# Mutating a minibinder against Lar

A tyrosine near the C-terminus of the restriction alleviation protein Lar stood out as the only aromatic residue in a patch of small, aliphatic and charged ones. Lar was the target for a 92-residue minibinder.

Target sequence: MSDYDPTYAIARTGDETLLYLELHPCPDCGTIETPWEHGLVESDGELVISYAGICATCGAERQYLFGLPETESVGPFPNFGGPEPSELIDAGEWMAVADRAAGSVPAGADLAGDQEAAVVLQVARAAVEEVLKFVPAGADAVPDNAFWTDDGQAVRAAEPGRFRLERLLVVRDSYSDTGAN

Starting binder: MSPLEDFRRRLAPYGMAIEEGPGNYAVRVRKPSGPVYQAYIKADYPERELLRRVLYYALYLVPESTAERLLERYGSDEGFDELTDAVFEELR

Predicted structure:
């Protein structure tokens, strides 16, 4: 770790990686639908994860390379990663994911009887849990350096108080506790 | 009238809806210029905890700098009554 300077951001799981790709539409045409193929490739003597595809709408060649996680995380969807914070998706972007997922559940949904709605709320809860991973031990809020994208910074700027630990815990718990273990 | 129903009625004019569903309360908050925030709060929380969670969502209804200040000052469990009073005063 001390002298190691990895070239590639770590993709902790496939679920995290596919979400990242969804958040990055084709730069030439704006579609989020690229048929990705993924696998392990060698780059500069390092084994890395490649997601590659050709945009079905405009023909642009697209590729992303990610670092390998130190340990494999396995589990049912949504499984975004282990205890370390994301290197791909910042705290504000995770909060926007949570908001979008929770907002798509119809008011009055029967969470015990509607498995699809329950899974969507599990995504919202898991996304808030990803925000919480950015809070250092003993801190009471997500630090400034956890917001490195324009979109994430905009989410924070609209309501900075959302990123206080005590509010995040309330928000996480207000989504069904059928989320990630 | 229950304390939760009292909160529901007092918050509704300001843009918060609380709807009872099977085993939960669906809470929606619409800011005048922001997104709609929606959550589900388990109905089996003790009443004081239900009220605290509803109140934390009501913070979306006050200016953000005000919400930060109120949480700094009253955000502990011991501060619940003071936070409640301050939020409703801000909403007026």
């Amino acid at each position: 770790m001390s002298d190691y300077d990895p070239t590639y951001a770590i993709a902790r799981t496939g679920d995290e990686t596919l979400l990242y790709l969804e958040l990055h539409p084709c730069p030439d045409c704006g579609t989020i639908e690229t048929p990705w193929e993924h696998g392990l490739v060698e780059s500069d003597g390092e084994l890395v994860i490649s997601y590659a595809g050709i945009c079905a709408t405009c023909g642009a060649e697209r590729q992303y390379l990610f670092g390998l996680p130190e340990t494999e995380s396995v589990g049912p969807f949504p499984n975004f990663g282990g205890p370390e914070p994301s290197e791909l998706i910042d705290a504000g972007e995770w909060m926007a994911v949570a908001d979008r997922a929770a907002g798509s559940v119809p008011a009055g949904a029967d969470l015990a009887g509607d498995q699809e709605a329950a899974v969507v709320l599990q995504v919202a809860r898991a996304a808030v849990e990803e925000v919480l991973k950015f809070v250092p031990a003993g801190a009471d809020a997500v630090p400034d350096n956890a917001f490195w994208t324009d979109d994430g910074q905009a989410v924070r700027a609209a309501e900075p108080g959302r990123f206080r630990l005590e509010r995040l815990l309330v928000v996480r718990d207000s989504y069904s506790d059928t989320g990630a273990n | 009238m229950s304390p939760l129903e009292d909160f529901r009625r007092r918050l509704a004019p300001y843009g918060m809806a609380i709807e009872e569903g099977p085993g939960n309360y669906a809470v929606r908050v619409r800011k005048p210029s922001g997104p709609v925030y929606q959550a589900y709060i388990k109905a089996d929380y003790p009443e004081r905890e239900l009220l605290r969670r509803v109140l934390y969502y009501a913070l979306y209804l006050v200016p953000e700098s005000t919400a930060e200040r109120l949480l700094e000052r009253y955000g502990s469990d011991e501060g619940f009554d003071e936070l409640t009073d301050a939020v409703f005063e801000e909403l007026r």

Every complex described here was modelled, and every binding outcome was predicted from those models rather than measured. Each step mutated the working design, the best binder found so far, and was compared with it. The starting binder could not be placed reliably on Lar.

## Step 1: E19R

Set against the working design, the E19R variant was predicted to bind more weakly. The mutation reversed a charge on the binder's first strand. Neither version had a dependable pose, so contacts could not explain the decline.

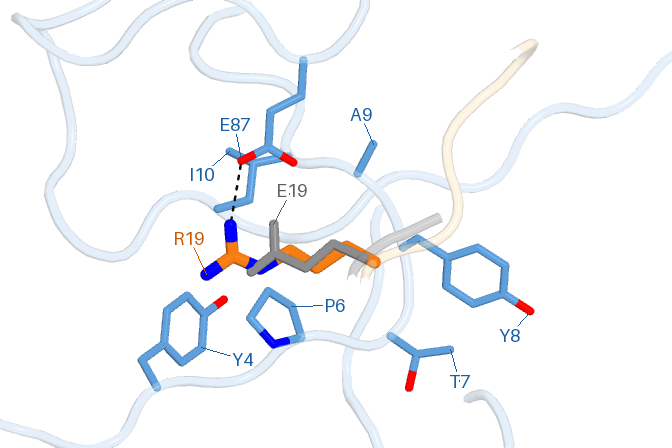
E19R near target Y4, Y8 and E87, with the old binder laid onto the new pose, the old side chain gray, the new one orange and target residues blue. Each close-up shows one of several predicted models, with close polar atoms joined by dashes; the description keeps to bonds found in a majority of the models.

## Step 2: A39I

There was reason to expect that A39I made binding weaker. It replaced a methyl group on the binder's third strand with a larger, branched side chain, and the placement on Lar stayed uncertain.

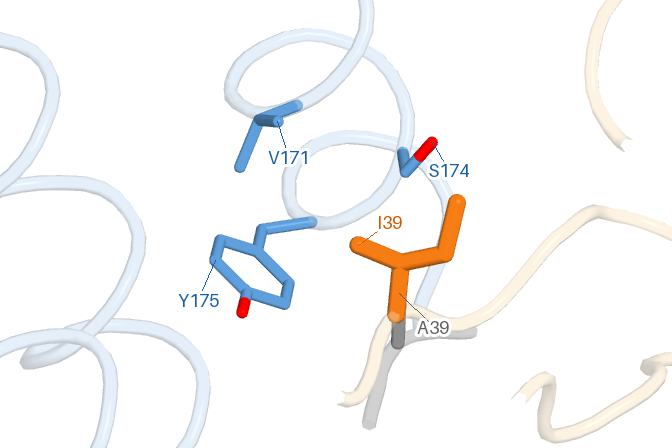
A39I with target V171, S174 and Y175.

## Step 3: I41L

I41L probably impaired binding, according to the models. This third-strand mutation kept the side chain's size and hydrophobicity but moved its branch point. No trustworthy interface emerged to show why that mattered.

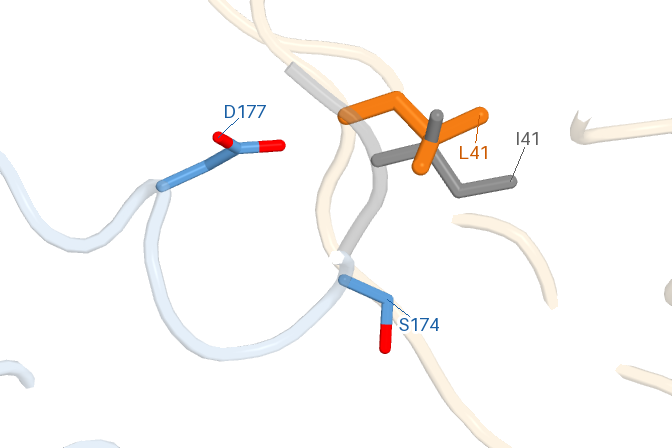
I41L with target S174 and D177.

## Step 4: Y40D

The Y40D variant's predicted affinity decreased. A short carboxylate took the place of an aromatic ring on the third strand, and the binder still lacked a well-defined position.

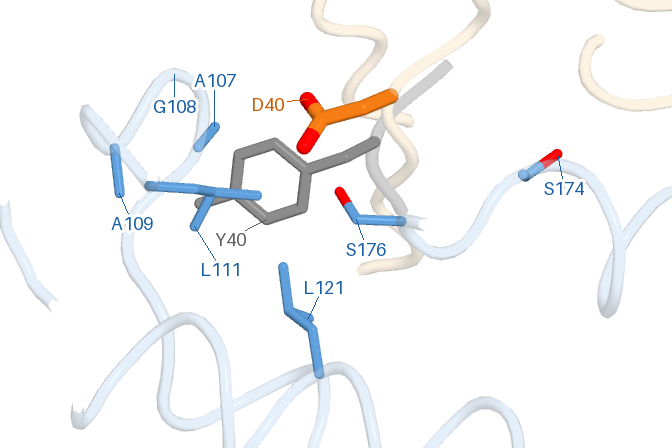
Y40D with target A107, L111, L121 and S174.

## Step 5: Y60W

Compared with the working design, the Y60W variant was computed to bind more weakly. Enlarging this aromatic residue on the binder's second helix left the pose unresolved and the loss unexplained.

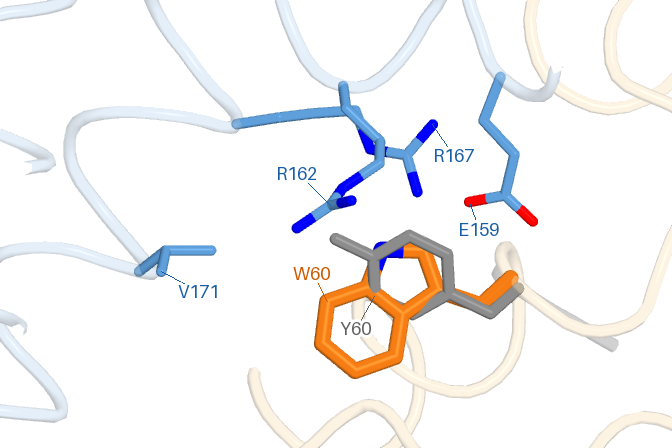
Y60W with target E159, R162, R167 and V171.

## Step 6: Q38E+Y60W

Q38E+Y60W was expected to weaken binding. Adding a negative charge on the third strand did not rescue the tryptophan variant, and no contacts could be trusted. The starting sequence remained the working design.

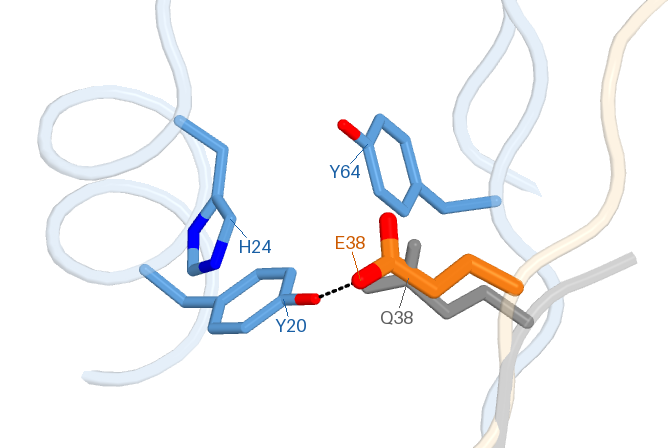
Q38E near target Y20, H24 and Y64, with the old binder laid onto the new pose.

## Step 7: Y40F

Y40F probably improved binding, and by a large predicted margin. With the tyrosine hydroxyl removed, the binder took up a credible pose, in which its F40 rested against target V105, A107, L111 and L121.

These nonpolar neighbours suggested an explanation. Burying a hydroxyl without a hydrogen-bond partner is costly, and burying a carboxylate, as Y40D would have required here, is costlier still. Phenylalanine offered the ring without that penalty. Y40F was carried forward.

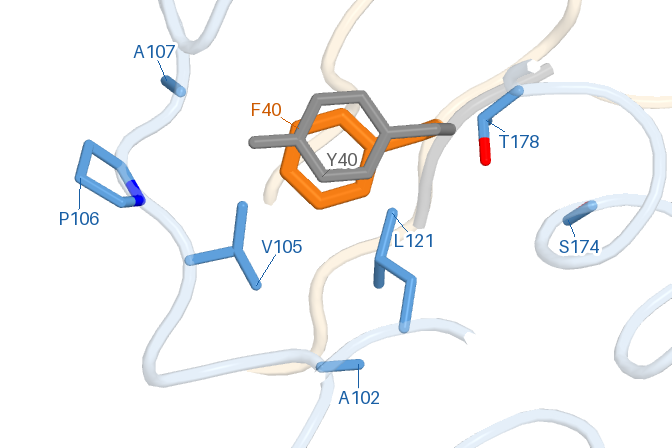
Y40F with target V105, P106, A107 and L121.

## Step 8: E64R

The E64R variant's computed affinity fell sharply. E64, on the binder's third helix, had lain against target E159 and P160 and hydrogen-bonded to the backbone of G161. With arginine, the pose became unreliable again. A positive charge might have seemed suited to E159, but the long side chain may have fitted poorly so close to the target backbone. The mutation was dropped.

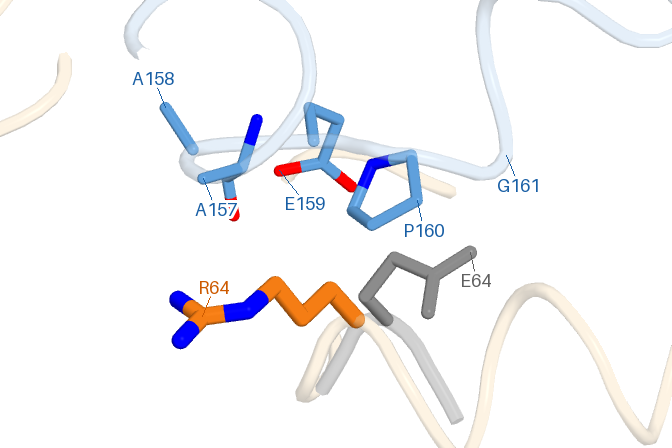
E64R with target E159, P160 and G161.

## Step 9: E19Q+Y60W

Relative to the working design, the E19Q+Y60W variant bound more weakly in the models. Binder E19 had only grazed target A107 and G108, whereas the neutral Q19 settled against A107. Binder Y60 had leaned on target R162 and hydrogen-bonded to it, whereas W60 merely brushed E159, R162 and R167. Elsewhere, binder Y57 gained contact with target V171, and F40 lost its contact with A107.

A poorly seated tryptophan would agree with step 5, but neither mutation was tested alone in this background. Neither was kept.

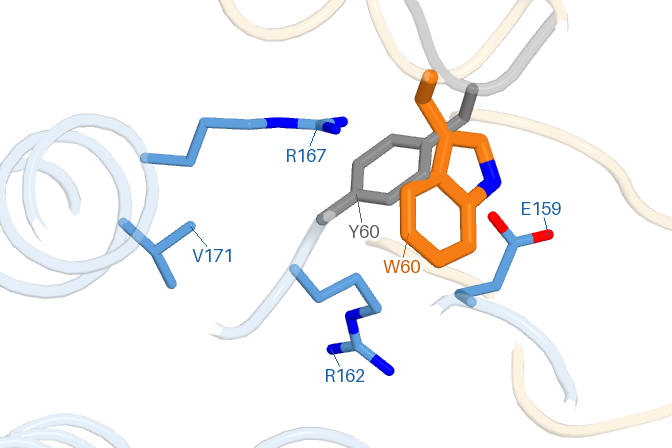
Y60W with target E159, R162, R167 and V171.

## Step 10: Q38K

There was reason to expect that Q38K made binding stronger. On the third strand, Q38 had hydrogen-bonded to the target backbone at A102 and V105. K38 bonded to the backbone at G103 and V105, lay against G103, and made a backbone hydrogen bond to target Y175. Lysine's flexible, positively charged tip plausibly suited the carbonyl oxygens exposed where a target helix ended.

Binder F40 also gained target P106, and Y57 gained V171. The improvement came despite lost contacts between binder Y37 and target D99 and between F40 and L111, and a lost hydrogen bond from Y60 to R162. Q38K joined the working design.

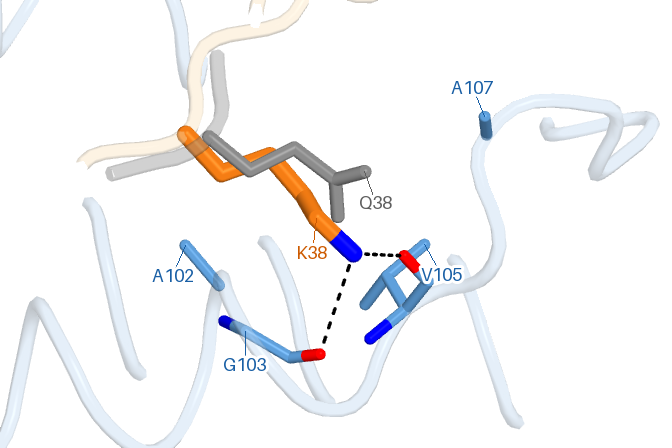
Q38K with target A102, G103, V105 and A107.

## Step 11: Y37R

Y37R probably impaired binding, with a large predicted loss. The ring of Y37, on the third strand, had rested on target E159 and R162. Arginine formed salt bridges with target D99 and E159 but brought its positive charge close to R162. Binder Y60 also lost contact with E159.

Repulsion and the missing ring apparently outweighed the salt bridges and other gains: a restored hydrogen bond from binder Y60 to target R162, a salt bridge from E64 to R167, and contact between E68 and G161. Y37 was retained.

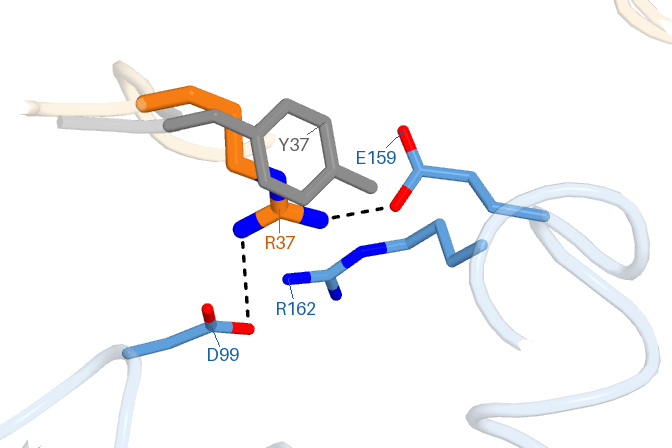
Y37R with target D99, E159 and R162.

## Step 12: K42L

The K42L variant's modelled affinity decreased greatly. K42, on the third strand, had reached target G179, while the shorter leucine only skimmed S176. Binder Y60 gained contact with target R167, but the main-chain hydrogen bond between binder F40 and target S174 disappeared. Leucine may therefore have disturbed how the strand lay along Lar. K42 stayed.

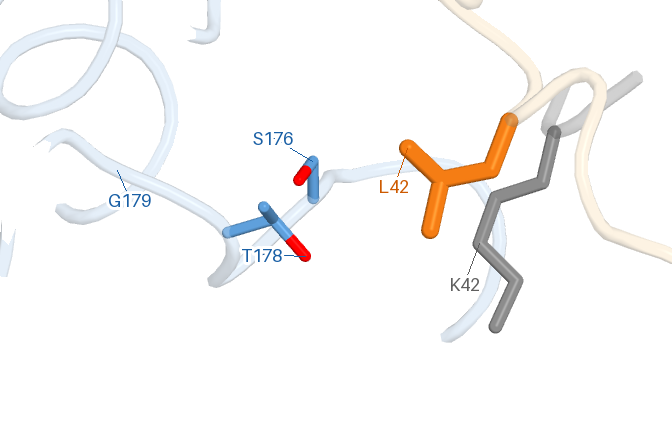
K42L with target S176, T178 and G179.

## Step 13: N24H+D77E

Against the working design, the N24H+D77E variant was predicted to bind more tightly. On the binder's second strand, N24 had made only glancing contact with target A107, A109 and L111. H24 hydrogen-bonded to the backbone of A107 and pressed against L111. Binder P22 gained contact with target G108 and A109, and F40 recovered L111.

Binder position 77, in a loop, had no persistent contact with Lar before or after. Histidine, with a ring that can both pack and hydrogen-bond, offered a plausible mechanism, but no variant separated the mutations' contributions. Both were carried forward.

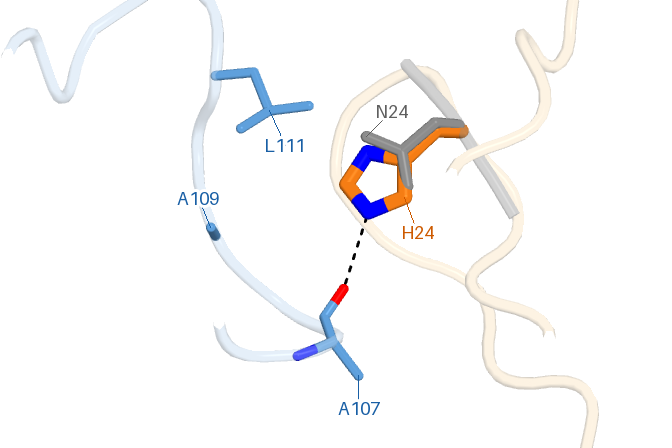
N24H with target A107, A109 and L111.

## Step 14: A67G

A67G was expected to leave binding about the same. A67, on the third helix, had just reached target R167, and glycine made no lasting contact. Binder Y57 also lost touch with target V170. The methyl group seemed to contribute little, and the working design was left unchanged.

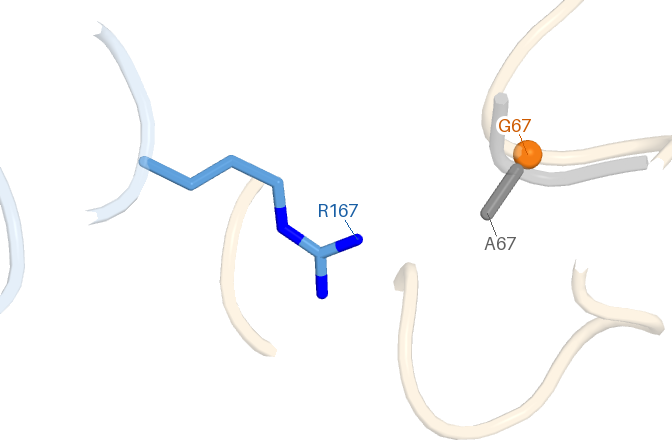
A67G with target R167.

## Step 15: E64S

E64S probably improved binding, judging by the models. Binder E64 had held its negative charge near target E159. Serine removed that pairing while keeping the contact with P160 and the hydrogen bond to the backbone of G161. Binder K38 gained a hydrogen bond to the backbone of target A102, while Y57 lost one to S174.

Taken with E64R, this suggested that the position favored a small, neutral hydrogen-bonding group over a long side chain of either charge. E64S was kept.

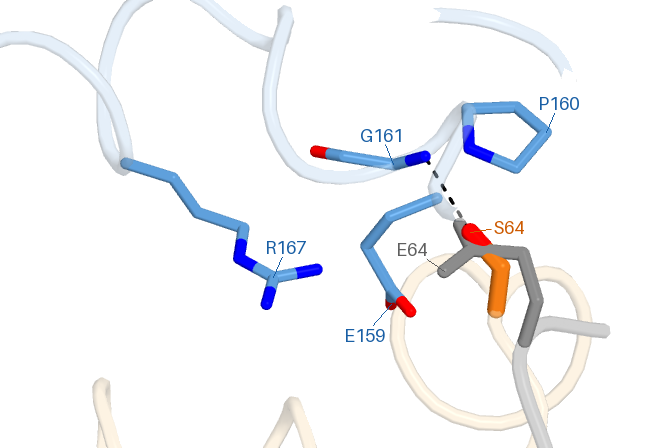
E64S with target E159, P160, G161 and R167.

## Step 16: F40M

The F40M variant's predicted affinity dropped steeply. Binder F40 had nestled among target V105, L111, L121 and Y175, with a main-chain hydrogen bond to S174. Methionine retained only L121. Binder H24 lost L111, S64 lost P160, and K38 lost its hydrogen bond to G103, although Y57 regained its bond to S174. Hydrophobicity alone seemed insufficient, since a flexible chain did not reproduce the fit of a broad, rigid ring. F40 was retained.

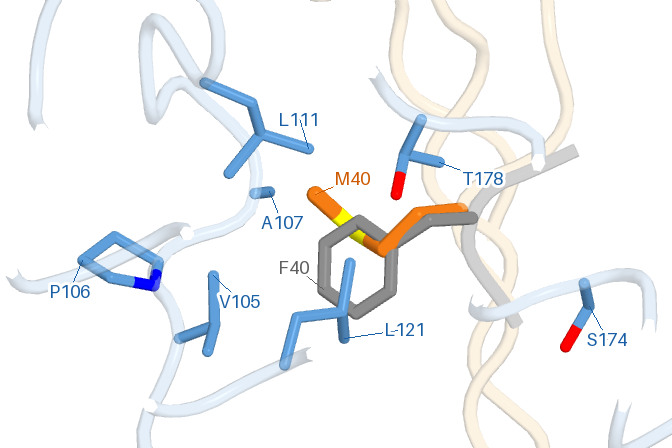
F40M with target V105, L111, L121 and S174.

## The design with N24H+Q38K+Y40F+E64S+D77E

The best design overall had a confidently modelled interface and was predicted to bind far better than the start.

Final binder: MSPLEDFRRRLAPYGMAIEEGPGHYAVRVRKPSGPVYKAFIKADYPERELLRRVLYYALYLVPSSTAERLLERYGSEEGFDELTDAVFEELR

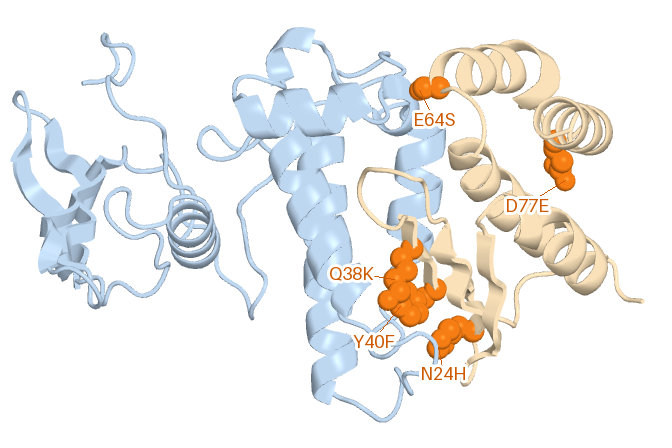
The whole final complex, with Lar pale blue, the binder pale orange and the side chains that differ from the start as orange spheres.

## What Lar wanted from a binder

The predictions favored an interface anchored by the binder's third strand: phenylalanine at position 40 against target V105, L111, L121 and Y175, lysine at 38 for the target backbone at A102, G103 and V105, tyrosine at 37 against E159 and R162, and lysine retained at 42. Beside that strand, histidine at 24 met target A107 and L111, though it was tested only with D77E.

On the binder's helices, they favored tyrosine at 60 and a small hydrogen-bonding residue at 64, facing target P160 and G161. Binder Y56, Y57, L59 and L71 covered the target helix from E166 to V171, while binder K31, R53 and E68 formed salt bridges with target E159, D173 and R164, respectively. Those supporting positions were never mutated, so their importance was untested.

The predictions disfavored polar or flexible replacements for F40, arginine at 37 or 64, leucine at 42 and tryptophan at 60. Overall, they favored well-fitted rings and hydrogen bonds to the target backbone, and new salt bridges did not compensate when a ring gave way to a charge beside a like one.